# Design review: a nanobody against a bacterial cytotoxin

Target, a bacterial cytotoxin or one domain of it: MNFLETPRFKRAYKSLPEEAKERVKTSLRMLAVNPKHPSLHVKKIKGARDIWEARAGLDYRVTFQIVRDYFILRNVGHHDPTLRNP

Starting binder, a 124-residue nanobody: EVQLVESGGGVVQPGGSLRLSCAASGFSIDFSSLEWVRQAPGKGPEWVSSILSIIILELYADSVKGRFTISRDNSKNTLYLQMNSLRPEDTALYYCARGVPPSGSYSPGEGDYSSQGTLVTVSS

Backbone model:
Amino acid sequence: MNFLETPRFKRAYKSLPEEAKERVKTSLRMLAVNPKHPSLHVKKIKGARDIWEARAGLDYRVTFQIVRDYFILRNVGHHDPTLRNP
Amino acid sequence: EVQLVESGGGVVQPGGSLRLSCAASGFSIDFSSLEWVRQAPGKGPEWVSSILSIIILELYADSVKGRFTISRDNSKNTLYLQMNSLRPEDTALYYCARGVPPSGSYSPGEGDYSSQGTLVTVSS
């Protein structure tokens, strides 16, 4: 699976602490290989916008859409702010 | 003017290697997600490999994992694809493209700019 980075995702990723950046990178590598990996806890966000979330450690989430063979990366950050604006 | 110009294609025997280059002009590859796409005769485009701009994460299609390596040289504004252990099924027109997130659907090579392609033929 391939990724595309939105401008919003790029800005959010840049603002993360370095340890969070590394955890996000590890989780995205796992997502590309196996979206069903149990540590990712991939699920669709309620609200019917076809937006999904994955865990990047306990405190962080990545949000994305799935379009054909691509994951469109939308947002990343702490749980509540990220899921408020997925 | 934005351009992507690829090179490095040719004819090689099975098990051989080739290195493709994609020189970008009119934009900086530092801040763009770039991809390699191939199209075999009579088939649609197939995504091969990508490198993400901010995360600096290299991604590969399952069919090329372990054999192909994507890289870039920001000082030369150039993307590379090192192709090793080539097989006849790798025969295709290879081109590079700049990925742009769509508001709807997206297919390989449907970014805003792509190169014209370089033919790679793997034959004994």
């Amino acid at each position: 699976m391939n990724f595309l980075e939105t401008p919003r995702f790029k800005r959010a990723y840049k603002s993360l602490p370095e340890e969070a950046k590394e955890r996000v990178k590890t989780s995205l590598r796992m997502l590309a290989v196996n979206p069903k990996h149990p540590s990712l806890h991939v699920k669709k966000i309620k609200g019917a916008r076809d937006i999904w979330e994955a865990r990047a450690g306990l405190d962080y989430r990545v949000t994305f859409q799935i379009v054909r063979d691509y994951f469109i990366l939308r947002n990343v950050g702490h749980h509540d702010p990220t899921l408020r604006n997925p | 003017e934005v351009q992507l110009v690829e090179s490095g294609g040719g004819v090689v025997q099975p098990g051989g290697s080739l290195r493709l280059s994609c020189a970008a002009s009119g934009f900086s590859i530092d801040f763009s997600s770039l991809e390699w796409v191939r199209q075999a005769p009579g088939k649609g485009p197939e995504w091969v490999s990508s490198i993400l701009s901010i995360i600096i994460l290299e991604l590969y299609a399952d069919s090329v994992k372990g054999r192909f390596t994507i890289s870039r040289d920001n000082s030369k504004n150039t993307l590379y694809l090192q192709m090793n252990s080539l097989r006849p099924e790798d025969t295709a027109l290879y081109y590079c493209a700049r990925g742009v997130p769509p508001s709807g659907s997206y297919s390989p090579g449907e970014g805003d700019y792509s190169s014209q392609g370089t033919l790679v033929t793997v034959s004994s």

The site centres on the target's N-terminal strand, N2 to E5, and the preceding M1. Around it lie helical residues, including F9, K10, Y13, K14, K25, L28 and R29, and a patch formed by V67, R68 and Y70. Numbering is sequential along each chain and follows no antibody scheme.

None of these binders has been made or tested; all structures and outcomes are computed.

## 1. S33N + I54A + I56D

For predicted binding, S33N + I54A + I56D is beneficial. Binder N33 hydrogen-bonds to the backbone of target E5 and adds packing against L4 and E5. Binder A54 gives up the isoleucine's contacts with target Y13 and K14 but keeps K10 and the backbone bond to E5. Position 56, which only grazed target K25, now forms a backbone hydrogen bond to it, while binder L57 loses target F3. No single change can take the credit, and all three carry forward.

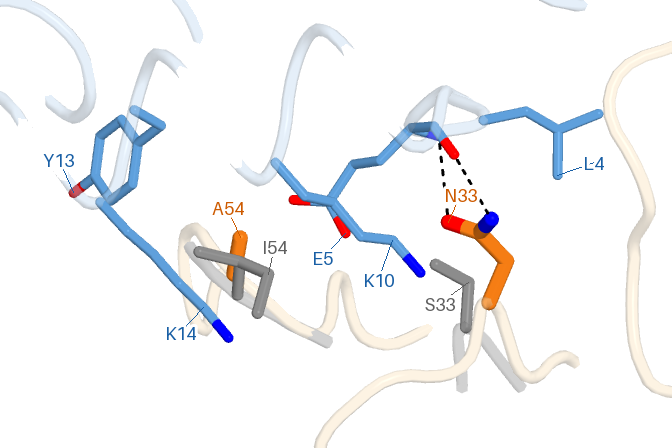
I54A and S33N, with old side chains in gray, new ones in orange, and target L4, E5, K10, Y13 and K14 in blue. Here and below, any dashes link polar atoms that lie close in one sampled model; the text follows the consensus of the predictions, so the two can differ.

## 2. L57I + Y106T

The prediction places L57I + Y106T below the best design so far. Binder I57 keeps target R29 but exchanges L28 for K25. The short T106 cannot reproduce the tyrosine's packing against target L4 and Y70, and binder P108 also loses Y70. Reduced hydrophobic contact at either position could be responsible.

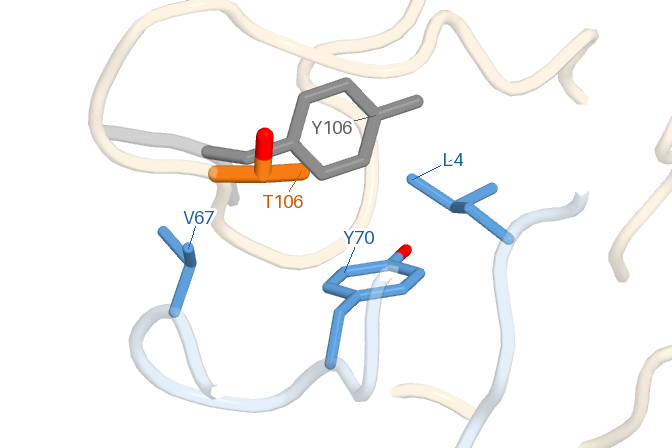
Y106T beside target L4, V67 and Y70.

## 3. S53R + A54R + S107W

The model says S53R + A54R + S107W greatly weakens the interface. No reliable binding geometry emerges. Beforehand, binder S53 and A54 hold target E5 and K10, and binder S107 hydrogen-bonds to target R68. Two long, positive side chains beside target K10 plausibly bring crowding and repulsion, though the tryptophan may contribute.

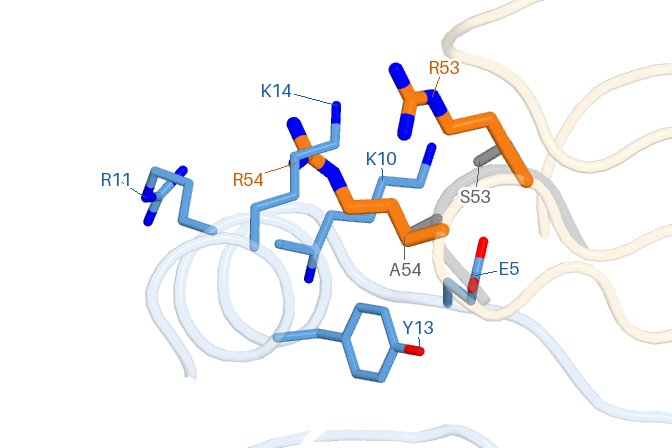
A54R and S53R, laid onto the earlier design's pose, with target E5, K10, R11, Y13 and K14.

## 4. S32I

Relative to the best design so far, S32I makes the predicted interaction much weaker. Binder S32 only brushes target K10, yet with isoleucine the complex cannot be modelled reliably. Direct contacts do not explain this; a β-branched side chain may distort the binder loop.

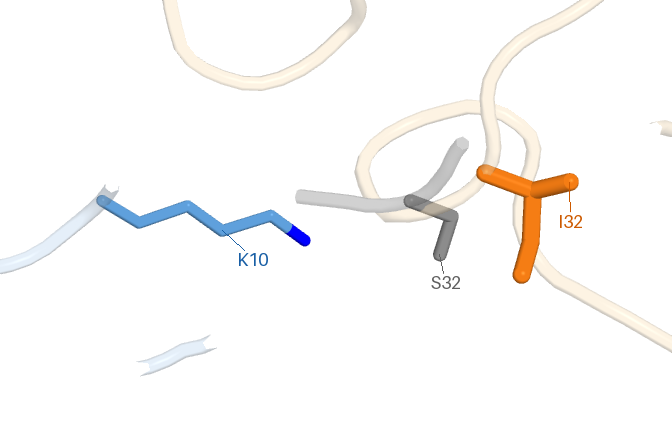
S32I near target K10.

## 5. S32I + I55R + L59I

With S32I + I55R + L59I, the computed verdict is severe impairment. The binder's placement is again uncertain. Arginine may fit poorly where binder I55 nestles among target F9, Y13, K25 and L28, and L59I alters a residue resting on target N2 and F3. However, S32I is already very damaging alone, so neither companion can be judged.

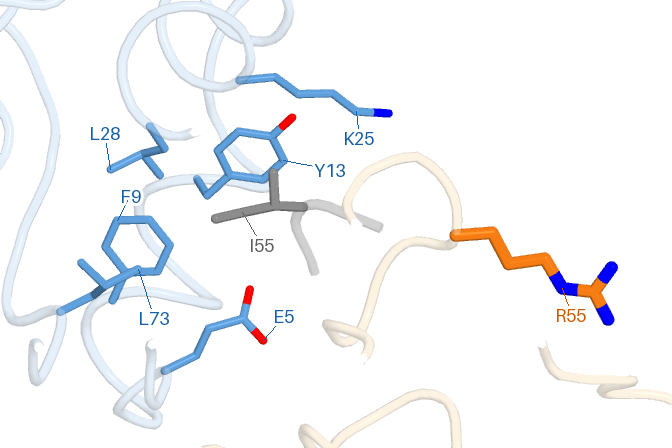
I55R, superimposed on the earlier design's pose, with target E5, F9, Y13, K25, L28 and L73.

## 6. I55T

As far as modelled binding goes, I55T is beneficial. Threonine keeps the backbone bond to target E5 and the packing against F9, Y13 and K25. It loses target L28 but adds a hydrogen bond to E5, and binder L57 regains target F3. This pocket seems to suit a compact residue offering both a methyl group and a hydroxyl. T55 carries forward.

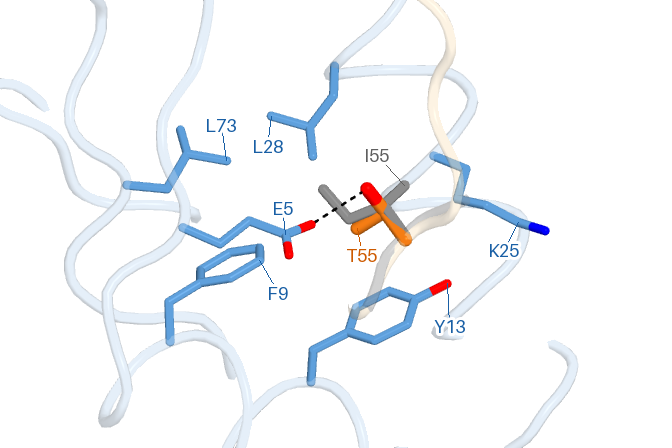
I55T among target E5, F9, Y13, K25, L28 and L73.

## 7. P101D

Modelling ranks P101D below the best design so far. The binder's proline lies against target T6, whereas aspartate contacts P7 instead. Aspartate gains no salt bridge, and removing proline may loosen the binder's long CDR3 loop.

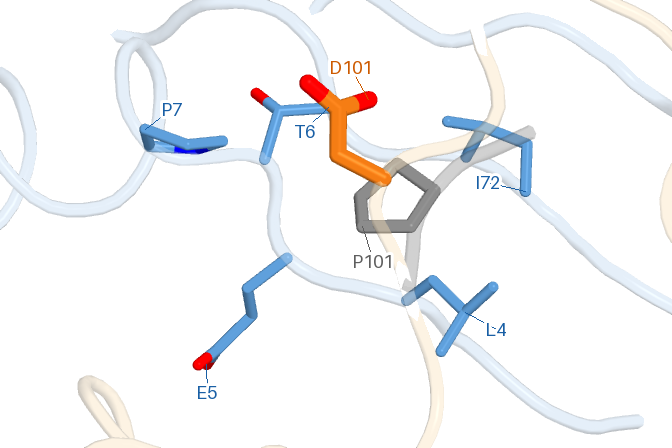
P101D with target L4, E5, T6, P7 and I72.

## 8. P102T + S103D + S107P

The model says P102T + S103D + S107P weakens the interface. Binder T102 loses the proline's packing against target I72, and D103 gains only glancing contact with target T6 and Q65. Binder P107 drops the hydrogen bond to target R68, and binder Y106 leaves target L4 and Y70. The loop apparently sheds contacts with little in return.

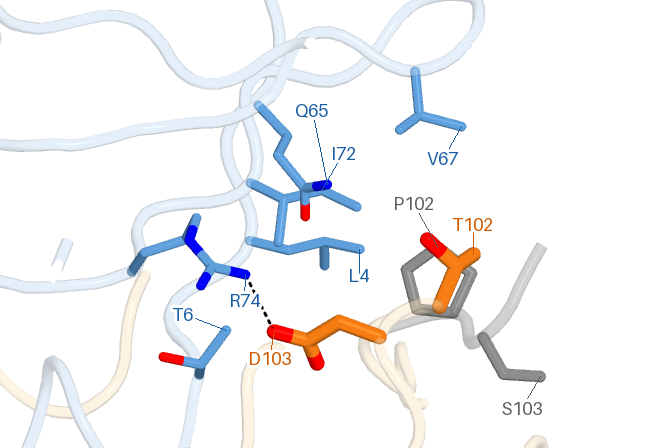
P102T and S103D with target L4, T6, Q65, V67, I72 and R74.

## 9. T55Q + L57V + G109I

Compared with the best design so far, T55Q + L57V + G109I is expected to bind far more weakly. The model finds no dependable arrangement. Glutamine may be too long for the pocket holding binder T55, and valine too short to span target F3, L28 and R29. Isoleucine also adds bulk where binder G109 skims target Y70. These effects cannot be separated.

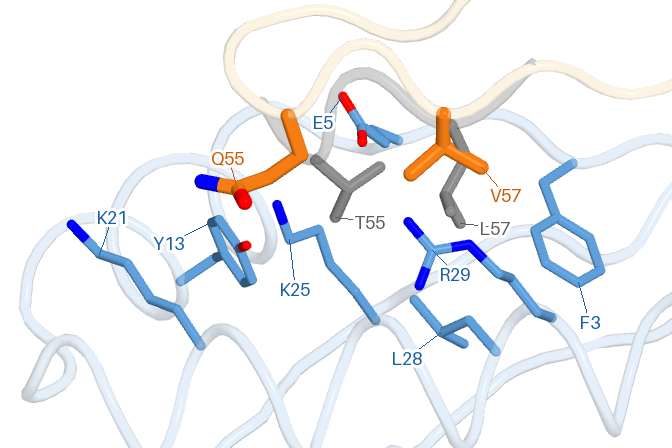
T55Q and L57V, laid onto the earlier design's pose, with target F3, E5, Y13, K21, K25, L28 and R29.

## 10. S32Y + E110L

If S32Y + E110L is introduced, predicted binding is impaired. Neither position contacts the target steadily before or after, although binder P102 loses target I72. The cause is unclear and may lie in loop shape.

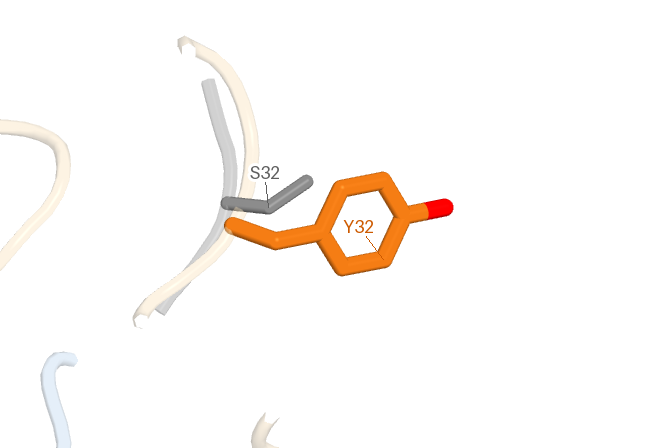
S32Y, with no target residue close enough to draw.

## 11. L52K + G99E

For computed binding, L52K + G99E is highly detrimental. The variant yields no trustworthy complex. Binder L52 normally covers target F3 and E5, and binder G99 sits just within reach of target L4. Burying charges against this strand is probably costly, even with target E5 near the lysine.

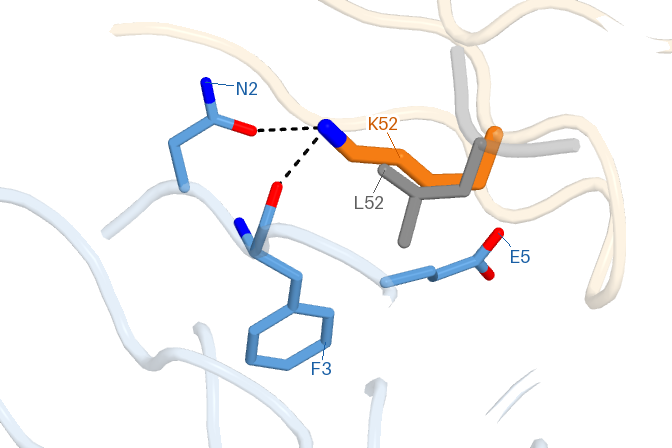
L52K beside target N2, F3 and E5.

## 12. L52H

The prediction puts L52H far below the best design so far. Histidine retains the packing against target F3 and E5 and adds a hydrogen bond to N2, while binder L59 gains target A32. These contacts do not explain the drop. A polar, flat ring may be harder to bury here than leucine.

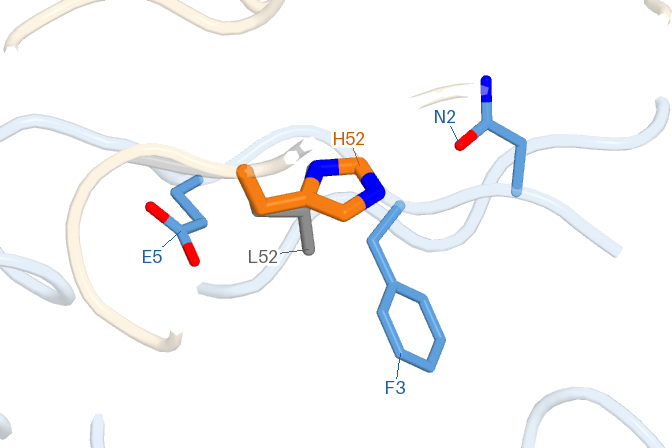
L52H beside target N2, F3 and E5.

## 13. S53D + L59Y + Y106W

According to the model, S53D + L59Y + Y106W sharply weakens the interface. The new contacts are too uncertain to read. Binder S53 hydrogen-bonds to target E5 and K10, and aspartate could repel E5. The larger binder residues Y59 and W106 may also crowd the target's strand.

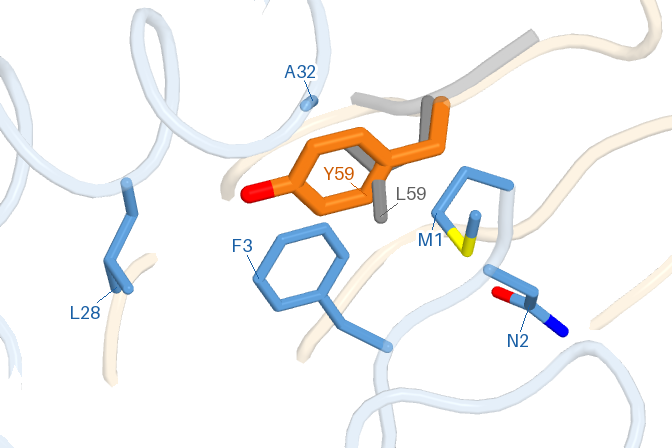
L59Y with target M1, N2, F3, L28 and A32.

## 14. A54L

Relative to the best design so far, A54L makes the modelled interaction much weaker. Leucine reaches target Y13 and K14, as the starting isoleucine does, but binder positions 54 and 55 both lose their backbone bonds to target E5. Binder S53 also loses its bond to target K10, and binder T55 its contact with target F9. The added bulk appears to lever the loop off the strand.

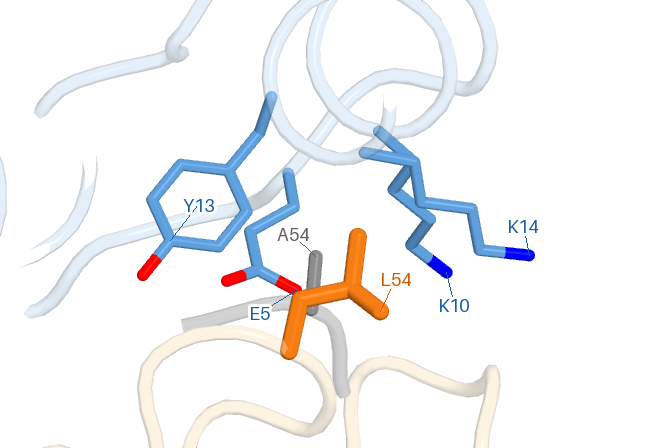
A54L against target E5, K10, Y13 and K14.

## 15. S50T + T55I + S105D

With S50T + T55I + S105D, the predicted verdict is impairment. Binder T50 keeps the bond to target N2, D105 gains a salt bridge to target R68, and binder D56 recovers a backbone bond to target K25. Binder I55 regains target L28 but loses the hydroxyl bond to E5. Given variant 6, that reversal is the likeliest cause.

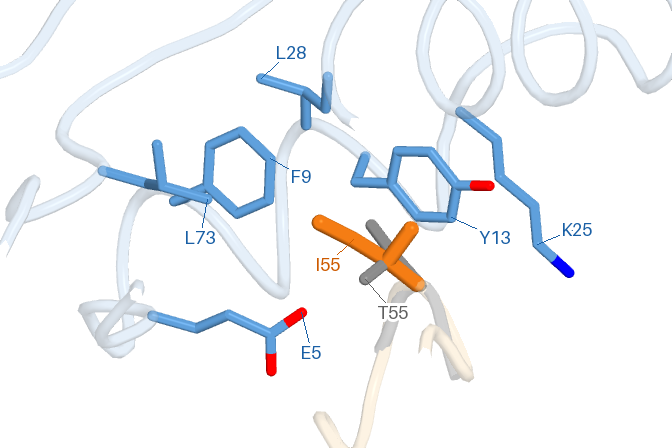
T55I among target E5, F9, Y13, K25, L28 and L73.

## 16. N33D + S107P

As far as predicted binding goes, N33D + S107P is beneficial. Binder D33 keeps the asparagine's contacts and adds a salt bridge to target K10, despite lying near the like-charged E5. Binder P107 gives up target R68, binder S53 loses its side-chain bond to target E5, and binder Y106 leaves target L4 and Y70, as in variant 8. The salt bridge plausibly outweighs these losses, but neither change is tested alone. Both carry forward.

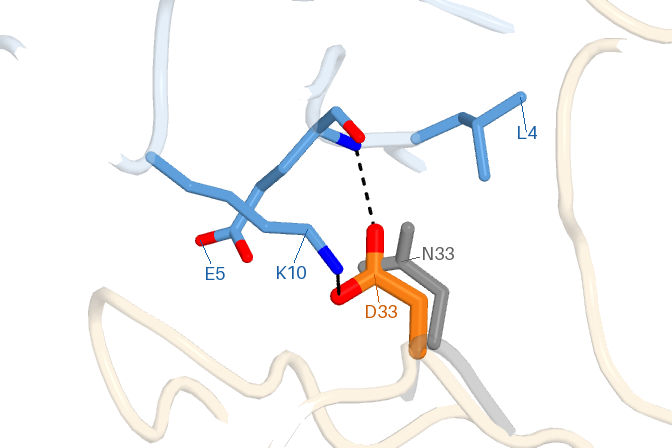
N33D with target L4, E5 and K10.

## The resulting design

Variant 16 is the best overall, carrying S33D + I54A + I55T + I56D + S107P relative to the start. It is predicted to bind far better than the starting nanobody, and its interface is modelled with confidence.

Final sequence: EVQLVESGGGVVQPGGSLRLSCAASGFSIDFSDLEWVRQAPGKGPEWVSSILSATDLELYADSVKGRFTISRDNSKNTLYLQMNSLRPEDTALYYCARGVPPSGSYPPGEGDYSSQGTLVTVSS

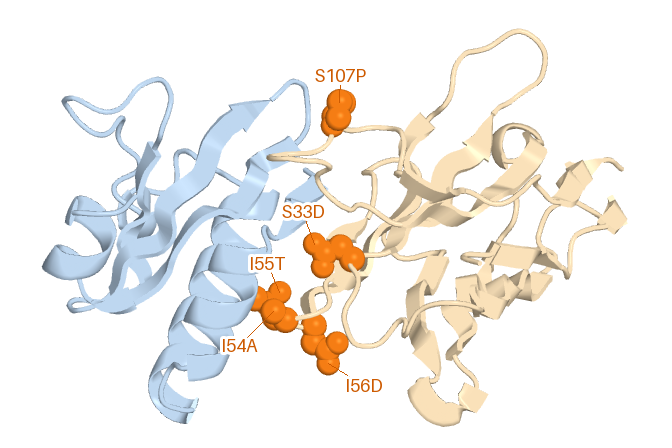
The whole final complex, with the target pale blue, the binder pale orange, and side chains that differ from the start as orange spheres.

## What this target wants

The predictions favor a binder whose residues 53 to 55 form backbone hydrogen bonds with target E5. Compact side chains suit this stretch: serine at 53, alanine at 54 and threonine at 55, whose hydroxyl also reaches E5. Leucine is preferred over histidine at binder 52, and aspartate at 33 appears useful for pairing with target K10.

Binder L57 and L59 supply hydrophobic cover around target F3, though their replacements appear only in combinations. Binder E35, W47 and S50 surround target N2 in both the starting and final models.

The predictions argue against leucine at binder 54 and isoleucine at 32. Less directly, they disfavor charge at 52 or 53 and long side chains at 55. Variants that remove binder P101 or P102 also fare worse, while the bond to target R68 appears expendable. Extra contacts seem a poor trade when they cost the binder its backbone hold on target E5.